Mutations in a minibinder against a bacterial decarboxylase

The target is bacterial 2-oxo-4-hydroxy-4-carboxy-5-ureidoimidazoline decarboxylase.

Target sequence: MTSRPTDTDTTKASTIQALNALPESELRTQLRACCAANTWVEGMLAARPYADLADLHRQAENLWPSLSEADWLEAFDAHPQIGDINSLKAKYADTQATAGHEQAGASGASDDVLQRLKTQNEAYVARFGFIFIVCATGKSATEMLELLEARLPNTRAQEIDNAAREQAQITHLRLEKLL

Starting binder sequence: QSFLEFLIELSDMSPFEQHRKAQERAEELFEEGPDLEEARRELEEALERLKEARRAFVEAEEGDEREAQRAFNRALAEFLDALRAFLLEKERQQ

Predicted starting complex, target first:
């Protein structure tokens, strides 16, 4: 009955061989959607052909730490387009606090947690000049607030390193979904 | 799944996957009854703008890619906001 909308398909390679066979412009676009640092994107393009999925991940893992801080910041900057989602999280949380909570499950972040996430994300950007990067998979709003508040006092150099590690995790998750 | 949980799930996905997931959720709602017609129309219009912005990003020329990606991300955020608004209106009518 349910099928995927065909109008949202970008070129999805179902195998590593299909990925290797993509026109360069198409692979570039797919890679940029995983990590927007142009040096990383071009390095990954140059690493073609990939032998298998493990090799794809290995190339990404080897290339990422070799990049400059400016390259890392370029990748982090692309997350602000996804960071509109962080703004939506705060906005929806305010609405959820006023919408019926009766029989609402353990959705279940308090108004305080959600308001602090908004405030502390704004403080993070003000302090460091880039958004709070965290791999959110498997984390609650409370856990994200705890991580944010623990990282907020760090030096900028520490946070660039922390954000780069989190970006690497996100990049691997996104690469997995290419196939 | 609450809408907040949905947004958390999306946050590590690429913008292409975020678009796909958000559109799938919206399309499950398009079959709702006529009492939601205004909210559905707004959601459908936001979806069309998102599709156009995605195409522009995919087809962007060298040098335009960053701005096209920003426009795609803005359209995605606008679509997600329209989806939230639809869900709130649906709750209000039940």
């Amino acid at each position: 009955m349910t099928s995927r909308p065909t109008d949202t398909d970008t070129t999805k390679a179902s195998t590593i061989q299909a990925l290797n066979a993509l026109p360069e412009s198409e692979l570039r676009t797919q890679l940029r959607a995983c990590c927007a640092a142009n040096t990383w994107v071009e390095g990954m393009l140059a690493a073609r052909p990939y032998a298998d999925l493990a090799d794809l991940h290995r190339q990404a893992e080897n290339l990422w730490p070799s990049l400059s801080e400016a390259d890392w910041l370029e990748a982090f900057d692309a997350h602000p387009q996804i960071g509109d989602i962080n703004s939506l999280k705060a906005k929806y949380a305010d609405t959820q606090a006023t919408a019926g909570h009766e029989q609402a499950g353990a959705s279940g972040a308090s108004d305080d947690v959600l308001q602090r996430l908004k405030t502390q994300n704004e403080a993070y950007v003000a302090r460091f000049g880039f958004i709070f990067i965290v791999c959110a998979t498997g984390k609650s709003a409370t856990e994200m607030l705890e991580l944010l508040e623990a990282r907020l006092p760090n030096t900028r150099a520490q946070e660039i390193d922390n954000a780069a590690r989190e970006q690497a995790q996100i990049t691997h998750l996104r690469l997995e979904k290419l196939l | 799944q609450s809408f907040l949980e949905f947004l958390i799930e999306l946050s590590d996905m690429s913008p292409f996957e975020q678009h796909r997931k958000a559109q799938e959720r919206a399309e499950e709602l398009f079959e709702e009854g006529p009492d939601l017609e205004e909210a559905r129309r707004e959601l459908e219009e936001a979806l069309e703008r998102l599709k156009e912005a995605r195409r522009a990003f995919v087809e962007a020329e060298e040098g335009d890619e960053r701005e096209a990606q920003r426009a795609f991300n803005r359209a995605l955020a606008e679509f997600l906001d329209a989806l939230r608004a639809f869900l709130l209106e649906k709750e209000r009518q039940q």

All structures and binding effects described here are computed, and however believable they seem, none has been measured.

1. What happens with alanine in place of Asp81, in the binder's fourth helix? Result: The mutation is predicted to be neutral. Asp81 rests against the target's Leu88, whereas alanine finds no lasting partner. The binder shifts, with its Phe3 and Leu7 losing contacts and its Leu4 reaching the target's Val113 and Ala141, so gains may offset losses. The starting design remains the current lead.

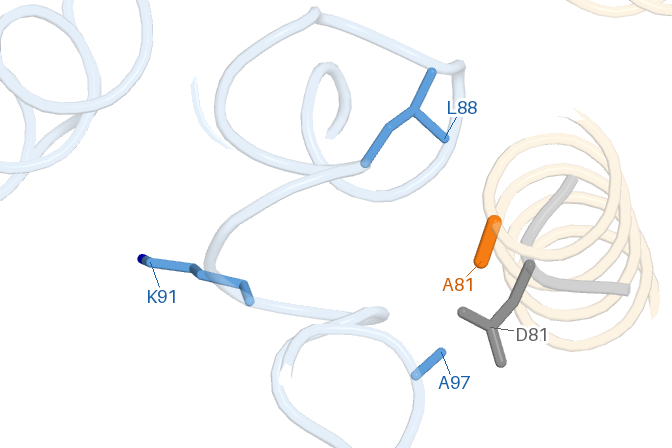
Alanine in place of Asp81 near the target's Leu88, Lys91 and Ala97, with the old side chain gray, the new one orange and target residues blue. The close-ups each come from a single predicted structure, whose polar contacts are dashed; the text goes by what most predictions agree on, which may be fewer bonds.

2. How does the binder fare with tyrosine in place of Ser14, in the loop after its first helix? Result: This mutant is predicted to be strongly deleterious. Serine lies against the target's Ala33 and Arg174, but with tyrosine the binder cannot be placed reliably. The likely explanation is that a site suited to a small side chain has no room for an aromatic ring.

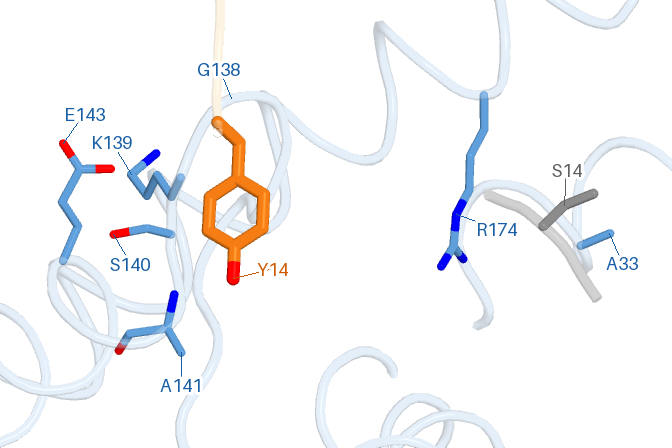
Tyrosine in place of Ser14, overlaid on the earlier pose, with the target's Ala33, Lys139 and Arg174.

3. What about tyrosine in place of Arg84, in the fourth helix? Result: A neutral effect is predicted, and the current lead stays. Arginine leans on the target's Tyr92. Tyrosine keeps that contact and adds Thr95 and Gln96 to no apparent advantage. In this pose arginine has no salt bridge to lose, which may be why the two are interchangeable.

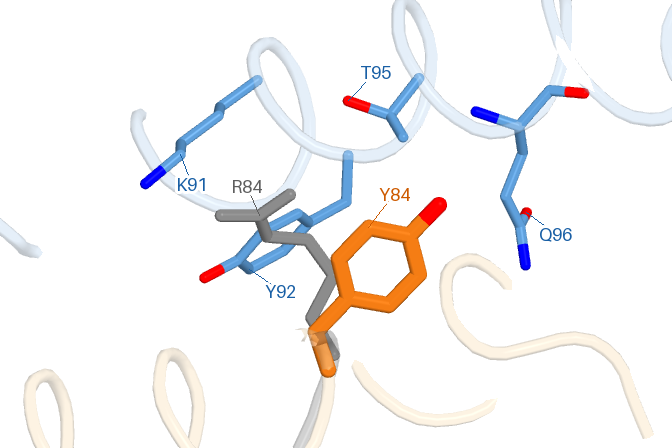
Tyrosine in place of Arg84, with the target's Tyr92, Thr95 and Gln96.

4. What follows from phenylalanine in place of Gln18, in the second helix? Result: The prediction is that it is deleterious. Glutamine only grazes the target's Ile85, while the ring settles against Pro80 and the binder moves. New contacts appear, including a salt bridge from binder Glu17 to target Lys177, but His19, Gln23 and Lys51 lose packing against the target's Asp7 and Thr8. The rearrangement seems to cost more than the ring supplies.

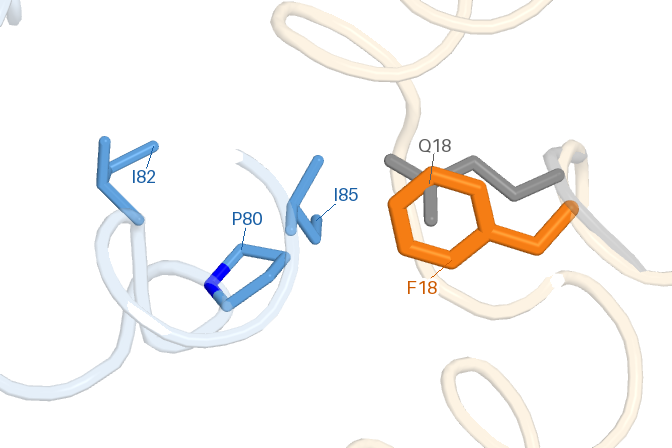
Phenylalanine in place of Gln18, with the target's Pro80, Ile82 and Ile85.

5. What does glutamate in place of Leu7 do in the first helix? Result: It is predicted to be deleterious. Leucine nestles against the target's Leu88 and Lys89, and the mutant yields no trustworthy binding arrangement. Although a lysine is nearby, a carboxylate is costly to withdraw from water and probably substitutes poorly for nonpolar packing.

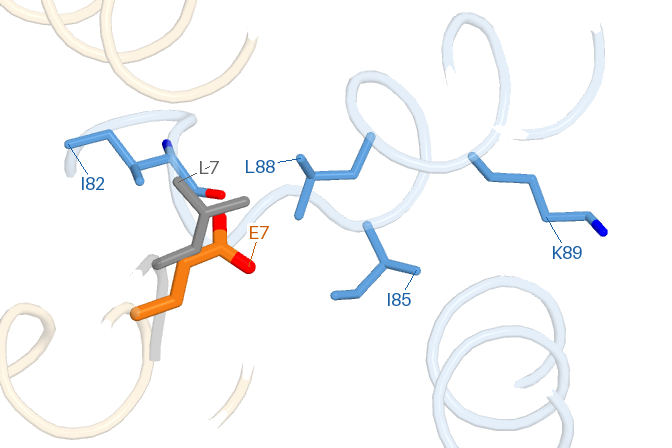
Glutamate in place of Leu7, with the target's Ile85, Leu88 and Lys89.

6. And lysine in place of Leu4, one turn earlier on that helix? Result: Here the predicted effect is strongly deleterious. Leu4 touches the target's Lys89, Tyr92 and Leu114, whereas the mutant's position on the target is uncertain. Lysine presumably brings a charge into largely hydrophobic surroundings, close to another positive side chain.

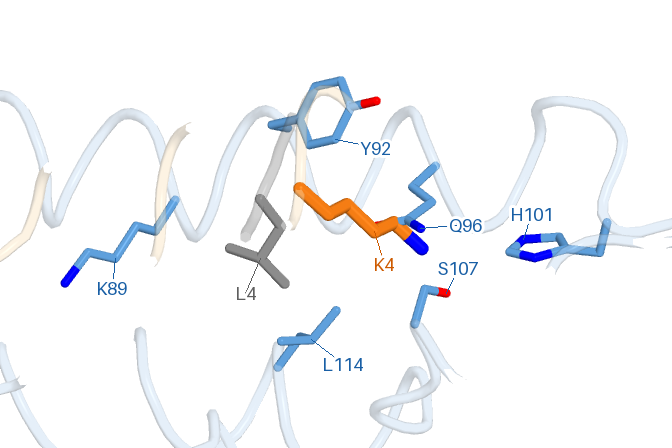
Lysine in place of Leu4, overlaid on the earlier pose, with the target's Lys89, Tyr92 and Leu114.

7. How does asparagine in place of Asp81 compare with the current lead? Result: This mutation is predicted to be neutral and is not kept. The residue leaves the target's Leu88 for Tyr92, where it packs and forms hydrogen bonds. Elsewhere, losses include the contact of binder Ile8 with target Met144 and the salt bridge from binder Lys51 to target Asp7. Since alanine is also tolerated, the charge at position 81 appears dispensable in this design.

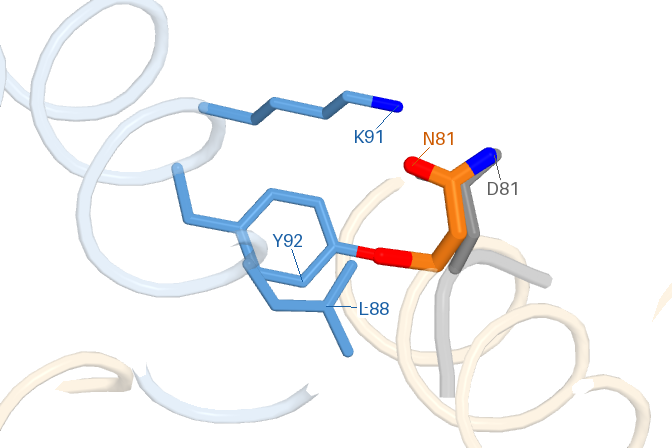
Asparagine in place of Asp81, with the target's Leu88, Lys91 and Tyr92.

8. What comes of lysine in place of the binder's Leu88, late in the fourth helix? Result: The mutant is predicted to be strongly beneficial and becomes the current lead. Leucine touches the target's Thr95, but lysine forms a salt bridge with Asp111, and the binder repositions. Its Phe57 gains a backbone hydrogen bond to the target's Arg32 and a contact with Ala33, and its Gln69 meets Ala78, while its His19, Gln23 and Arg54 give up contacts with the target's Thr8. The gain plausibly reflects both the charge pairing and the new pose.

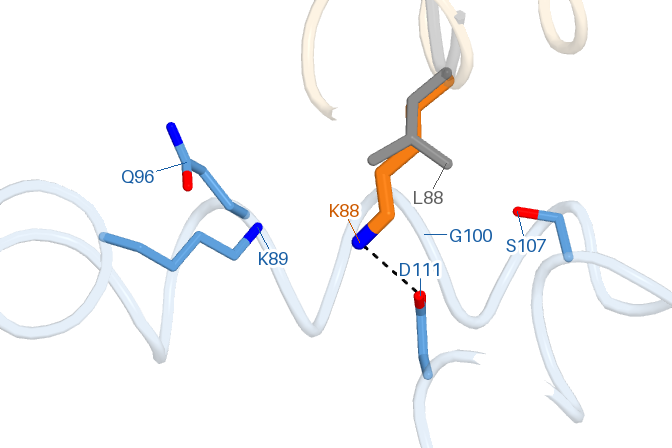
Lysine in place of Leu88, with the old binder overlaid on the new pose, near the target's Lys89, Ser107 and Asp111.

9. With Lys88 present, what does tyrosine in place of Arg84 do? Result: Now it is predicted to be strongly deleterious. In the current lead, Arg84 forms its own salt bridge with the target's Asp111 and lies against Leu114. Tyrosine makes neither contact and turns to Tyr92. The binder slides, regaining contacts with the target's Thr8 and losing those Phe57 had gained. A mutation that was harmless earlier thus seems costly once the pose gives arginine an acidic partner.

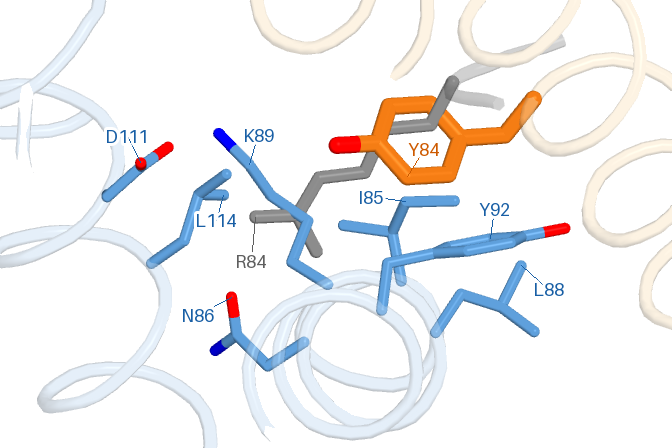
Tyrosine in place of Arg84, with the target's Tyr92, Asp111 and Leu114.

10. What is the effect of asparagine in place of Phe57, in the third helix? Result: A strongly deleterious change is predicted. Phe57 lies against the target's Arg32 and Ala33 and hydrogen-bonds to Arg32 through its backbone. Asparagine merely brushes Thr29, and as the pose moves, binder Glu65, Arg66 and Gln69 lose contacts with target Arg32, Asp77 and Ala78, respectively. Asparagine has the same backbone, so the ring's bulk probably holds this region in position.

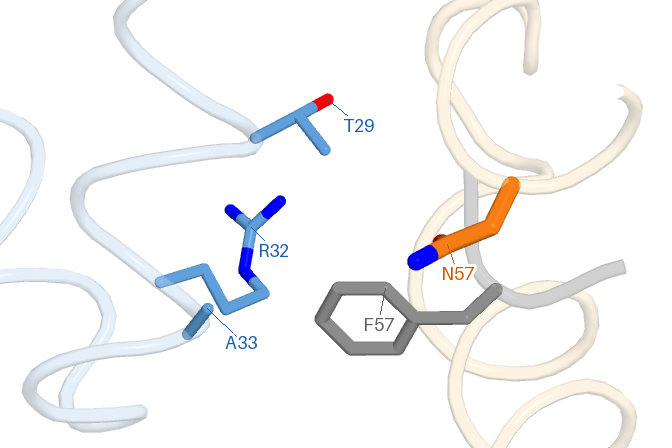
Asparagine in place of Phe57, with the target's Thr29, Arg32 and Ala33.

11. How does leucine in place of Asn73 fare, in the fourth helix? Result: It is predicted to be strongly deleterious. Asparagine hydrogen-bonds to the backbone of the target's Ala78 and touches Pro80. Leucine, similar in size, keeps the Pro80 contact, but its side chain cannot make the bond. The binder shifts and its Phe57 and Gln69 lose contacts, suggesting that the bond helps set the pose.

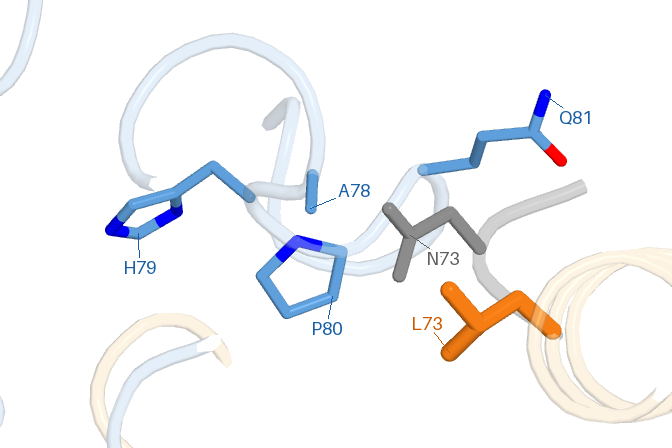
Leucine in place of Asn73, with the target's Ala78, His79 and Pro80.

12. What if the mutation is serine in place of Asn73? Result: This too is predicted to be strongly deleterious. Serine does form hydrogen bonds, but to the backbone of the target's Gln81, Ile82 and Gly83 instead of Ala78. The displaced binder gains some packing yet loses the Phe57 contacts with the target's Arg32 and Ala33, and the salt bridge from its Arg66 to Asp77. Both replacements suggest that the site needs a polar group with asparagine's reach.

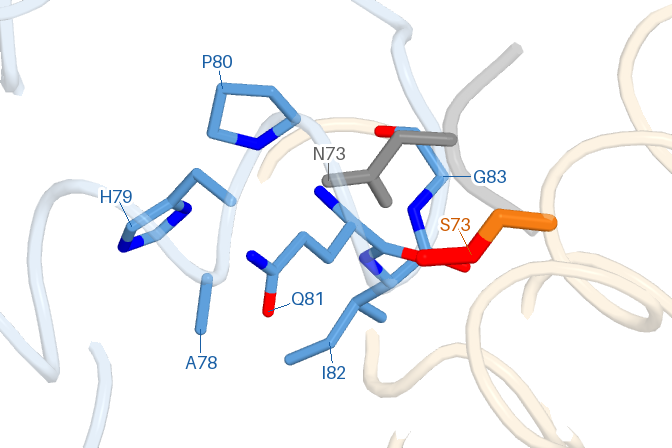
Serine in place of Asn73, with the target's Ala78, Gln81, Ile82 and Gly83.

13. What happens with leucine in place of Ser11, at the end of the first helix? Result: The mutation is predicted to be beneficial, and this mutant takes over as the current lead, retaining Lys88. Serine touches the target's Ile82, while leucine rests on Ala136. Binder Asp81 also gains a contact with target Ile85, and binder Arg84 a hydrogen bond to target Asn86. The larger side chain probably extends the hydrophobic face of the helix.

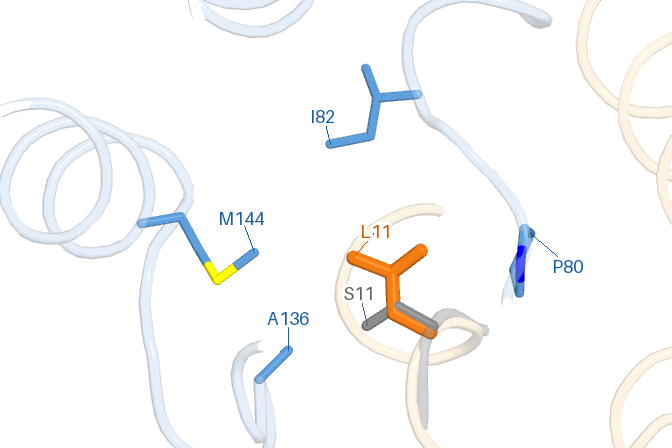
Leucine in place of Ser11, with the target's Ile82, Ala136 and Met144.

14. What does valine in place of Ile8 do on the same helix? Result: Its predicted effect is neutral, so isoleucine stays. Both side chains sit against the target's Ala141 and Met144. Valine is shorter by one carbon but still branched and nonpolar, which seems sufficient here.

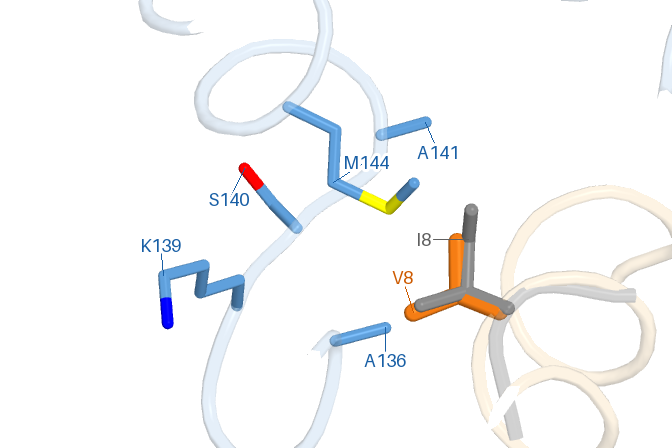
Valine in place of Ile8, with the target's Ala141 and Met144.

15. What about lysine in place of Arg54, in the third helix? Result: The exchange is predicted to be neutral, and arginine is retained. Either residue forms a salt bridge with the target's Asp9, suggesting that positive charge on a long side chain matters more than the shape of the charged group.

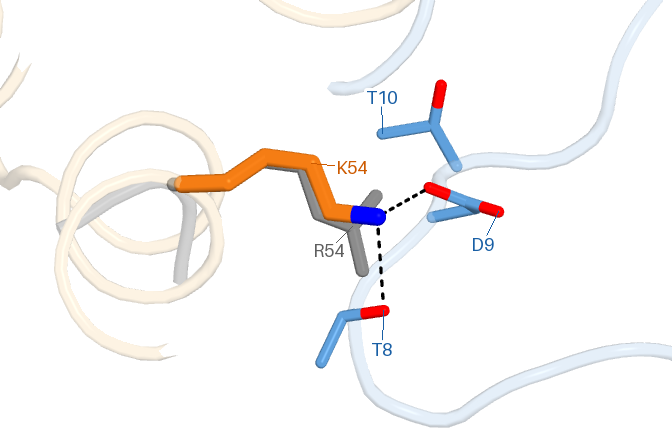
Lysine in place of Arg54, with the target's Thr8, Asp9 and Thr10.

The best design overall carries lysine in place of Leu88 and leucine in place of Ser11. It is predicted to bind far better than the starting design, with a confidently modelled interface.

Final binder sequence: QSFLEFLIELLDMSPFEQHRKAQERAEELFEEGPDLEEARRELEEALERLKEARRAFVEAEEGDEREAQRAFNRALAEFLDALRAFLKEKERQQ

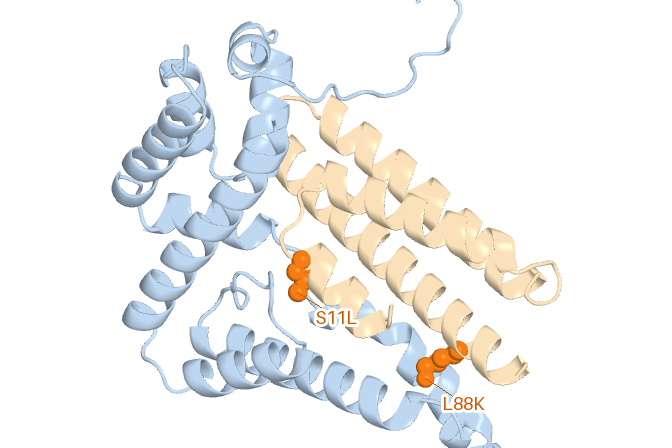
The whole final complex, with the target pale blue, the binder pale orange and the side chains that differ from the start as orange spheres.

What, then, does this target want from a binder? The predictions favor a nonpolar face on the first helix, where Phe3, Leu4, Leu7, Ile8 and Leu11 cover target residues including Ile85, Leu114, Ala136, Ala141 and Met144. Valine also serves at position 8. In the next loop, they favor a small residue at 14, beside the target's Ala33. Binder Asp12 hydrogen-bonds to the target's Ala136, Thr137 and Arg174, though no mutant tests its importance.

Elsewhere, the predictions favor a large ring at binder position 57, by the target's Arg32 and Ala33, and asparagine at 73, bonding to the backbone of the target's Ala78 and His79. They also favor positive charges facing the target's acids: above all Lys88 opposite Asp111, along with arginine or lysine at 54 opposite Asp9. The untested binder residues Arg66 and Arg70 pair with the target's Asp77. Arginine is preferred at 84 once Lys88 is present, although in the final model it contacts the target's Asn86 and Leu114 rather than Asp111.

The predictions argue against lysine at binder position 4, glutamate at 7, aromatic bulk at 14 or 18, a small polar residue at 57, and leucine or serine at 73. They also favor judging each mutation in the pose at hand, since a side chain that is dispensable in one arrangement can matter greatly in another.